Mutating a minibinder against an ORF6N domain-containing protein

The target is an ORF6N domain-containing protein from Enterobacterales.

Target sequence: MPVLEWLGVRVVTTETLARGYGTETIRIRQNHHENKVRFVEGKHFFKVIGDELKNLRVALNYSQNPVSPKARSLILWTERGAARHAKMLETDQ

Starting binder sequence: NFISFDEFKRRVLESYRRYRSGVSPAEREFRRVARLMRENGRTLEDLDLLLDEITEDGFGEFVRLFLAFMEREARRHGRSPRSQ

Here is the predicted structure of the unmutated complex.
């Protein structure tokens, strides 16, 4: 599986994270939204918008990991962010 | 004609704000959002995208409660909530 890096950090999309945990993307985004203070930008995730998103979307489509054309932002989860989601989703099940 | 994604977003946000402000009870707004999605071919993917774009505190909880409402409605009628 291709490794995605952002600012020198290994990252995954919300879809990849949801697939890895056997859940839906809406559950990941819901968990993030409900617990904003527990997720720190630059540590747990990066939010990609504007021209960077346009460029990233092209690269992701080329590697067959498409991002919805409707999306105006993309969250990229770090290892720390992924682990935090896993812990929270485990206790919510 | 189905409404645009931006118009869908605007109407869902209006519905959330009516709920948040106390102008309208939660179930009335949930039925409004469900109807909006059904009538315009909107899916859970579209709702998922709204969570990415709308940053207002409490919106995530509104979506969670809506999904729970949809699940309860599906059980009452013997069907799963559709992705809309």

Nothing here is measured: every structure and every effect on binding is a computed prediction.

Should I expect arginine in place of both Leu51 and Glu53, in the binder's third helix, to leave binding intact or change it? Leu51 packs against the target's Ile26, Arg29, Gln30 and His33, while Glu53 hydrogen-bonds to the backbone of its Arg72.

Prediction: Change it, much for the worse, with no reliable binding arrangement. Target Arg29 and Arg72 probably repel the added positive charges.

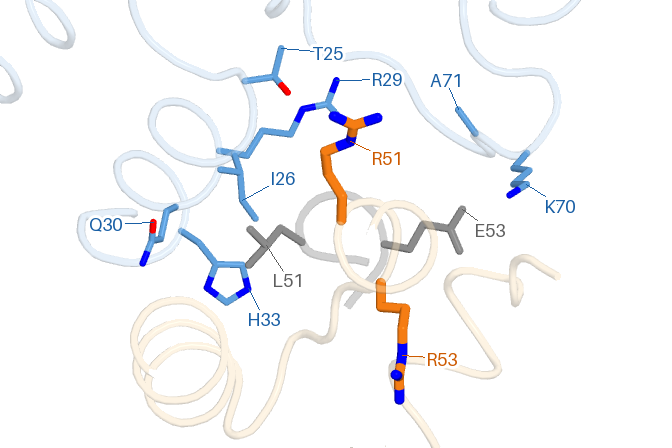
Arginines at 51 and 53, overlaid on the earlier pose near Arg29 and His33, with old side chains gray, new ones orange and target residues blue. The close-ups each come from a single predicted structure, whose polar contacts are dashed; the text goes by what most predictions agree on, which may be fewer bonds.

Do proline in place of Leu51 and glutamine in place of Arg64, a fourth-helix residue grazing target Gln30, make the binder bind better?

Prediction: No, it binds far worse, and its placement is uncertain. Proline likely disrupts the helix and sacrifices leucine's packing.

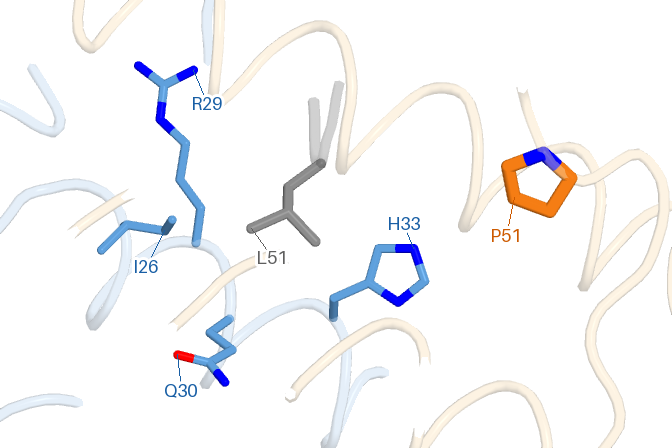
Pro51 overlaid on the earlier pose, near target Ile26, Arg29 and His33.

Is binding preserved with serine in place of Asp48 and valine in place of Glu61? Asp48, in the third helix, hydrogen-bonds to target Thr25 and Ile26 and forms a salt bridge with Arg29. Glu61, in the fourth, makes a backbone hydrogen bond with target Glu34.

Prediction: Preserved and improved, so both mutations carry forward. Ser48 packs against Ile26 and hydrogen-bonds to Arg29, while the binder's Glu45 picks up the bonds to Thr25 and Arg29. The smaller serine may fit better, and Val61, which only brushes the target, removes a negative charge near Glu34. Either could explain the gain.

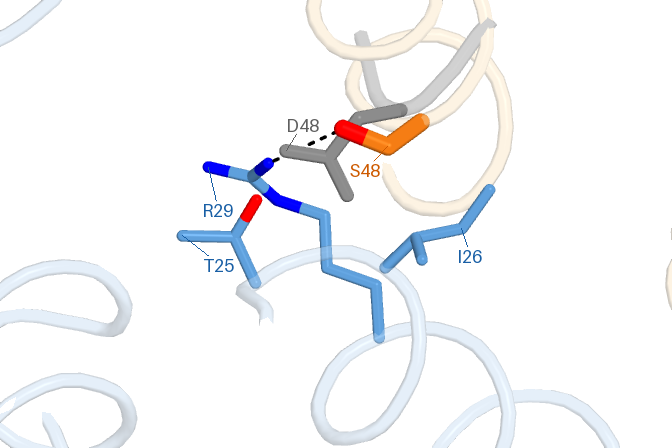
Serine in place of Asp48, beside target Thr25, Ile26 and Arg29.

Do arginine in place of Leu65 and valine in place of Leu67 weaken the interaction? Both sit in the fourth helix, where Leu67 packs against target Ile26 and Leu65 has no lasting contact.

Prediction: No, it tightens, and this becomes the best design so far. Arg65 stays clear of the target, Val67 merely skims Ile26, and the binder's Glu53 now packs against target Ala71. These contacts do not clearly explain the improvement.

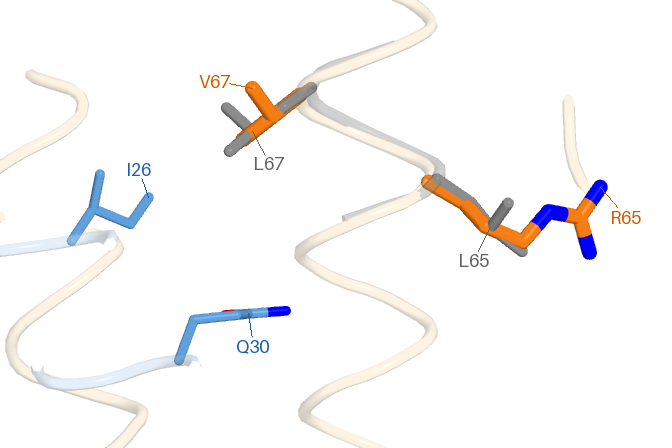
Val67 and Arg65, with target Ile26 and Gln30.

Could asparagine in place of Ser48 and alanine in place of Leu49 cost the binder some grip? Ser48 meets target Ile26 and Arg29, and its helix neighbor Leu49 rests against Arg29 and Ser68.

Prediction: Yes, the grip loosens greatly. Asn48 still packs against Ile26 but loses the hydrogen bond to Arg29, and Ala49 makes only glancing contacts. Both losses may contribute.

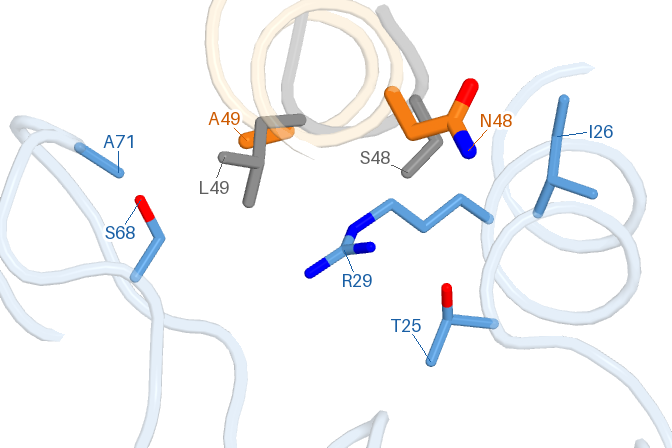
Asn48 and Ala49, near target Ile26, Arg29 and Ala71.

How is affinity affected by aspartate in place of Ser48, again beside target Ile26 and Arg29, and glutamate in place of Asp57, a loop residue paired with target Lys36?

Prediction: Affinity falls steeply, and no dependable complex emerges. This undoes half of an earlier gain. The starting design does dock with Asp48, however, so the longer Glu57 or the intervening mutations may also matter.

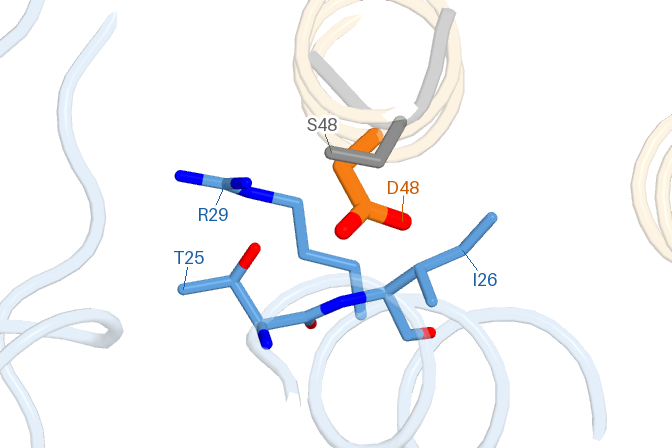
Asp48 overlaid on the earlier pose, beside target Thr25, Ile26 and Arg29.

Should I expect threonine in place of Val63 and tyrosine in place of Phe69 to change binding? Both are in the fourth helix, with Val63 brushing target Ile26 and Gln30, and Phe69 making no regular contact.

Prediction: Yes, for the better, and both join the best design so far. Thr63 hydrogen-bonds to Gln30, and the binder's Val61 now packs against target Glu34. Threonine keeps valine's shape while offering a hydroxyl to a polar neighbor, a plausible source of the gain. Tyr69 stays off the interface but could help indirectly.

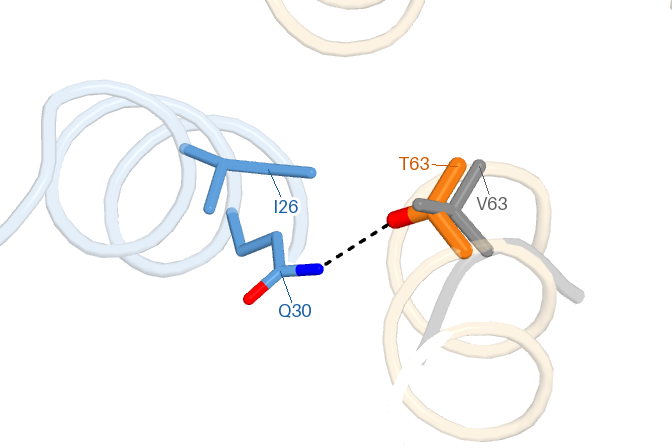
Threonine in place of Val63, near target Ile26 and Gln30.

Do alanine in place of Asp6 and arginine in place of Glu53 improve binding? Asp6, in the first helix, forms a salt bridge with target Arg72, whose backbone Glu53 holds.

Prediction: No, it binds worse. Ala6 loses contact, and Arg53 lies against Arg72 without the hydrogen bond. Trading two acidic partners for a like charge probably explains the decline.

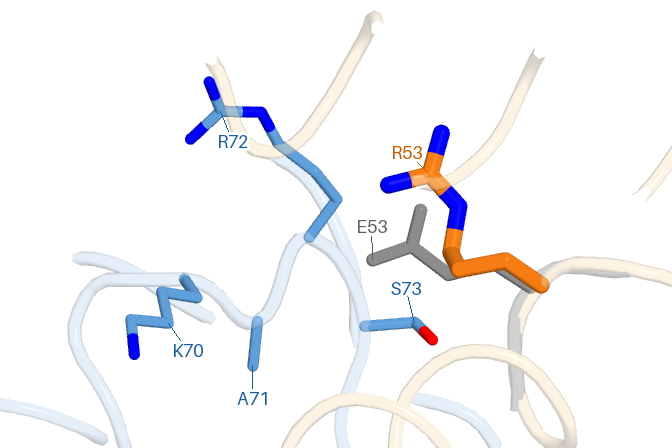
Arginine in place of Glu53, near target Lys70 and Arg72.

Is binding preserved with threonine in place of Pro25, in a loop, and leucine in place of Met70, in the fourth helix? Neither binder residue consistently touches the target.

Prediction: Yes, essentially preserved. Both replacements also stay off the interface, which likely explains the indifference. Neither is kept.

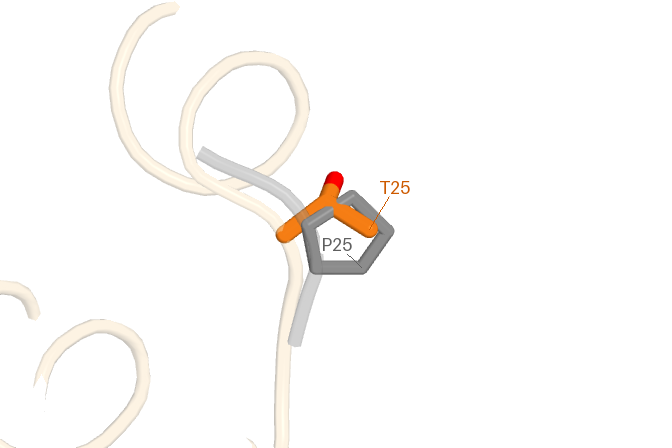
Threonine in place of Pro25, with no target residue close enough to draw.

Does threonine in place of Pro25 weaken the interaction when paired with arginine in place of His77, another fourth-helix residue away from the interface?

Prediction: No, it is essentially unaffected. Neither new side chain engages the target, and the best design so far stands.

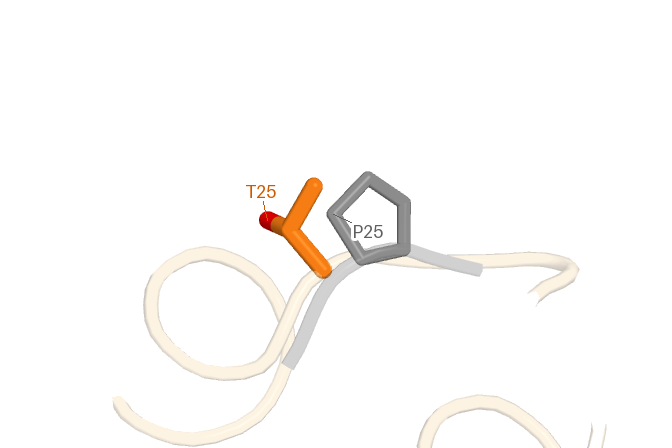
Thr25 of the binder, with no target residue in drawing range.

Could glutamine in place of Arg42 and valine in place of Leu49 loosen the grip? Arg42, in a loop, sits near the like-charged target Lys70. Leu49 by now only brushes target Arg29, Ser68 and Ala71.

Prediction: No, the grip stays about as before, and neither mutation is adopted. Val49 packs against Ala71, apparently an adequate hydrophobic substitute. Gln42 removes a possible repulsion, with no net benefit for the pair.

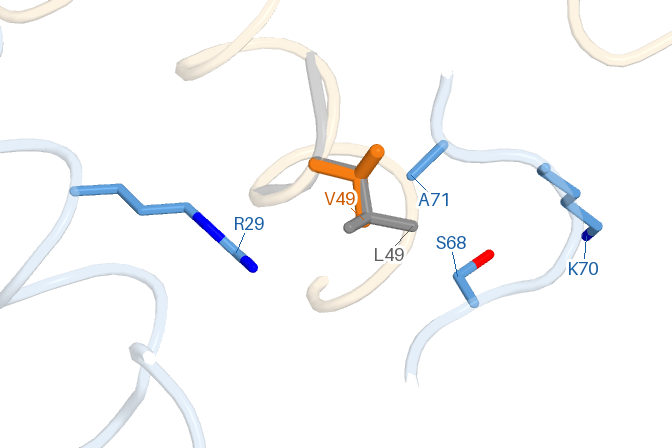
Valine in place of Leu49, near target Arg29, Ser68 and Ala71.

What happens to affinity with valine in place of Leu49 and phenylalanine in place of Leu51, which packs against target Arg29, Gln30 and His33?

Prediction: It drops sharply, leaving no trustworthy pose. Since Val49 is tolerated in the previous design, suspicion falls on the bulkier Phe51.

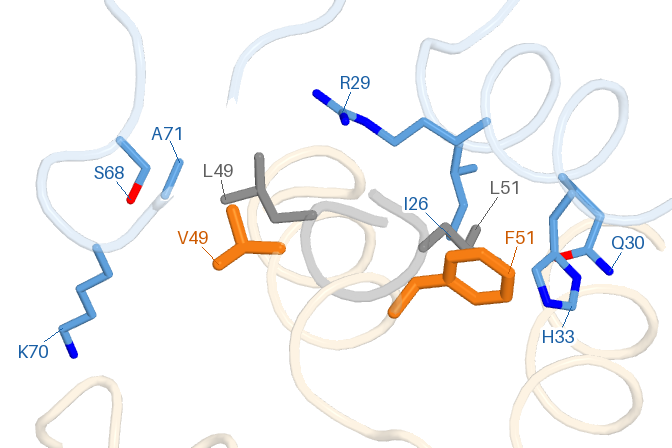
Phe51 and Val49, near target Arg29, His33 and Ala71.

Should I expect glycine in place of the lightly engaged Leu49 and glutamine in place of Glu56 to leave binding intact? Glu56, in a loop, skims target His33 and Lys36.

Prediction: No, binding changes for the worse. Gly49 grazes only Arg29, and Gln56 only His33. Glycine may destabilize the third helix, while glutamine gives up a negative charge near Lys36.

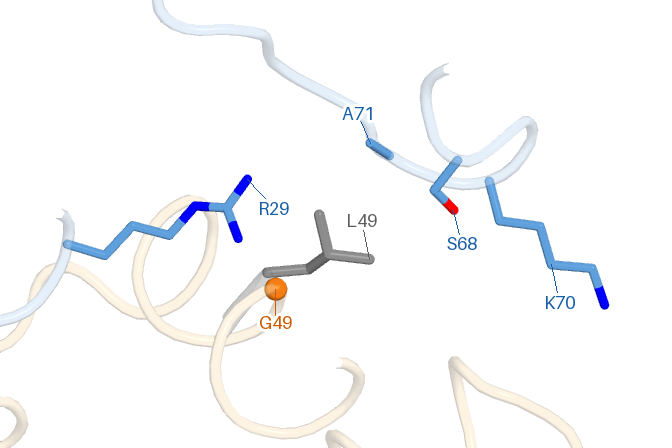
Glycine in place of Leu49, near target Arg29, Ser68 and Ala71.

Do lysine in place of Asp6 and leucine in place of Phe59 make a better binder? Asp6 pairs with target Arg72, and Phe59, in the fourth helix, lightly touches target His33.

Prediction: No, it binds much worse, with no credible docking. Lysine probably turns attraction to Arg72 into repulsion, though losing the aromatic ring could also disturb the binder's fold.

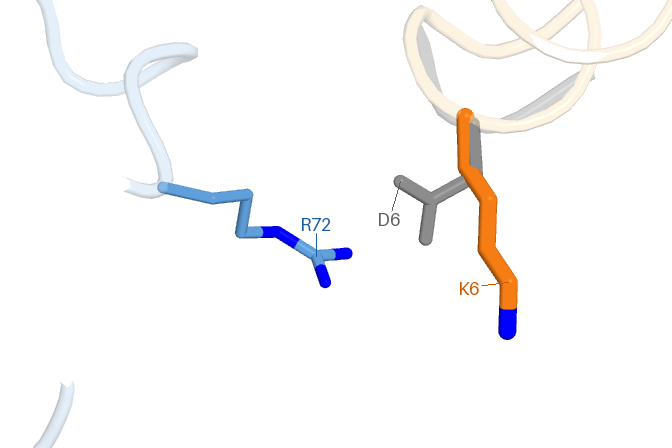
Lys6 overlaid on the earlier pose, near target Arg72.

Is binding preserved with valine in place of Leu47 and glutamate in place of Ser48? Leu47, in the third helix, grazes target Ile26. Ser48 now hydrogen-bonds to target Thr25, Arg29 and the backbone of Ile26.

Prediction: No, it is greatly reduced, and the pose is unresolved. Glutamate's charge should suit Arg29, but it may be too long for serine's niche. Valine also favors helices less than leucine does.

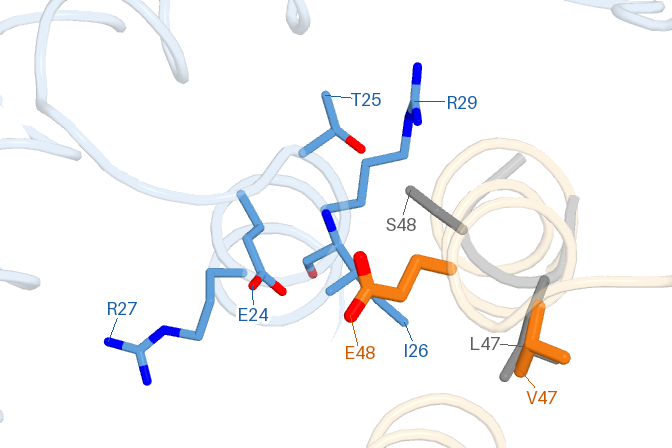
Glu48 and Val47 overlaid on the earlier pose, near target Thr25, Ile26 and Arg29.

Do threonine in place of Leu49 and glutamine in place of Thr55 weaken the interaction? Leu49 retains its light contacts, and Thr55, in a loop, makes a backbone hydrogen bond with target Lys36.

Prediction: Yes, severely. Gln55 keeps that bond, while Thr49 loses touch with target Ser68 and Ala71. Position 49 may prefer a hydrophobic side chain, but such small contact changes hardly explain so large a drop.

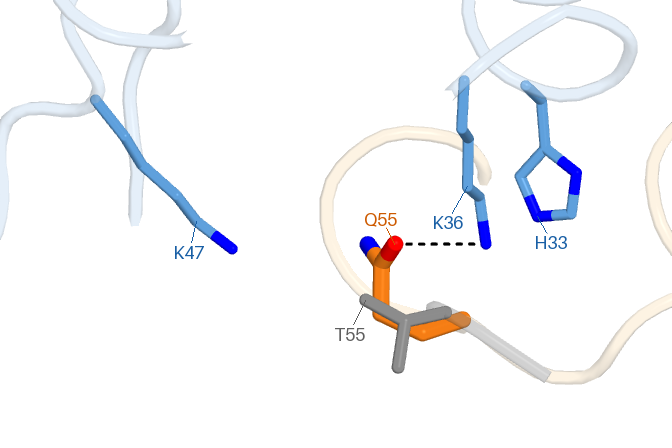
Glutamine in place of Thr55, near target His33, Lys36 and Lys47.

Could tryptophan in place of Ser48 and serine in place of Phe59 cost the binder some grip? The old residues sit against target Thr25, Ile26 and Arg29, and beside target His33, respectively.

Prediction: Yes, a great deal, and the binder finds no convincing position. Tryptophan likely overfills the space at 48, and Ser59 may leave the binder's own packing incomplete.

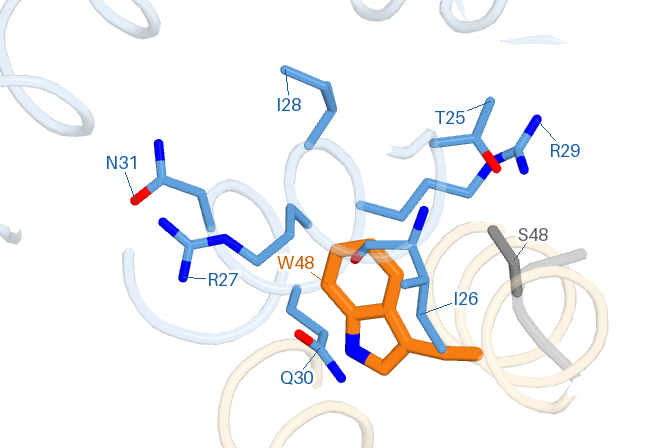
Trp48 overlaid on the earlier pose, near target Thr25, Ile26 and Arg29.

How does affinity respond to isoleucine in place of the hydrogen-bonding Ser48 and glutamate in place of Gly60, a fourth-helix residue whose backbone bonds to target His33?

Prediction: It decreases greatly, with the arrangement left in doubt. Isoleucine lacks serine's hydroxyl, and a side chain at 60 may block the close approach to His33.

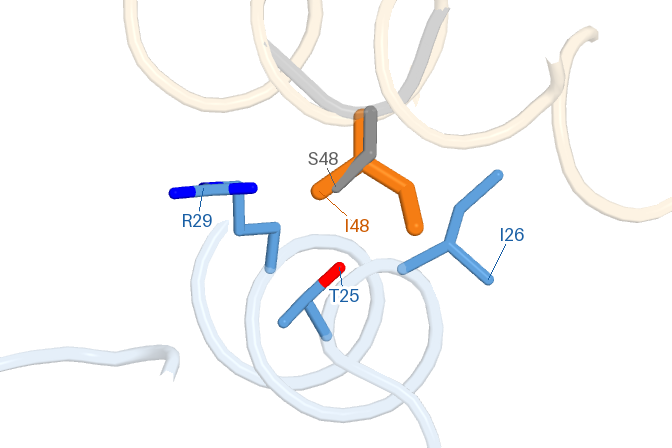
Ile48 overlaid on the earlier pose, beside target Thr25, Ile26 and Arg29.

Should I expect phenylalanine in place of Leu51 and tryptophan in place of Phe59 to change binding? Both old residues meet target His33, and Leu51 also packs against Arg29 and Gln30.

Prediction: Yes, much for the worse. Phe51 retains that packing and adds target Ile26, but Trp59 loses contact. The binder's Asp6 also loses its salt bridge, and its Asp52 and Ile54 lose backbone hydrogen bonds. The larger rings may shift the binder out of alignment.

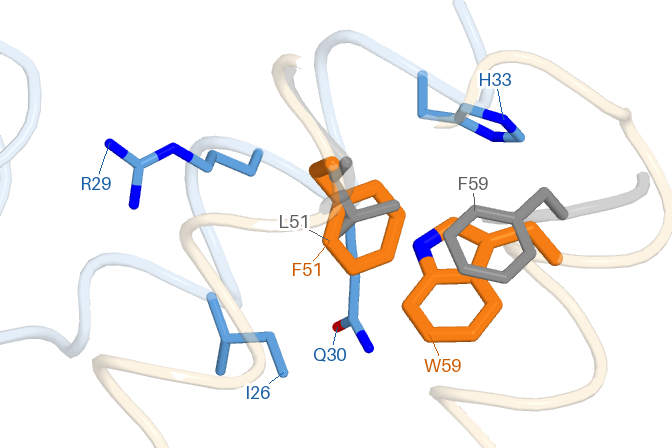
Phe51 and Trp59, with target Ile26, Arg29, Gln30 and His33.

The best design overall carries Ser48, Val61, Thr63, Arg65, Val67 and Tyr69. It has a confidently modelled interface and is predicted to bind far better than the starting design.

Final binder sequence: NFISFDEFKRRVLESYRRYRSGVSPAEREFRRVARLMRENGRTLEDLSLLLDEITEDGFGVFTRRFVAYMEREARRHGRSPRSQ

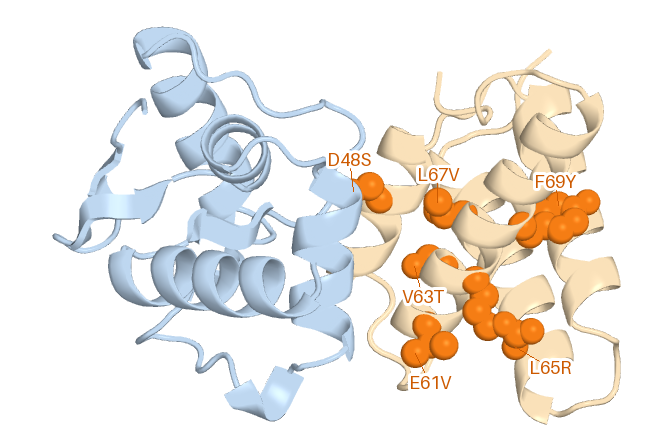
The final complex, with the target pale blue, the binder pale orange and the mutated side chains as orange spheres.

Mutations come in pairs here, so individual preferences are inferences. The predictions favor acidic binder residues facing the target's positive charges: Glu45 and Asp52 at Arg29, Asp46 at Lys70, Asp6 and Glu53 at Arg72, and Asp57 at Lys36. Arg64 supplies the opposite charge for target Glu34.

Against the target helix running from Thr25 to Lys36, they favor modest side chains: a small hydrogen-bonding serine at 48, leucine at 51, glycine at 60, valine at 61 and threonine at 63. Leucine or valine suits 49, and phenylalanine is best retained at 59. The predictions argue against positive charges at 6 and 53, anything larger than serine at 48, glycine, alanine or threonine at 49, and arginine, proline or phenylalanine at 51.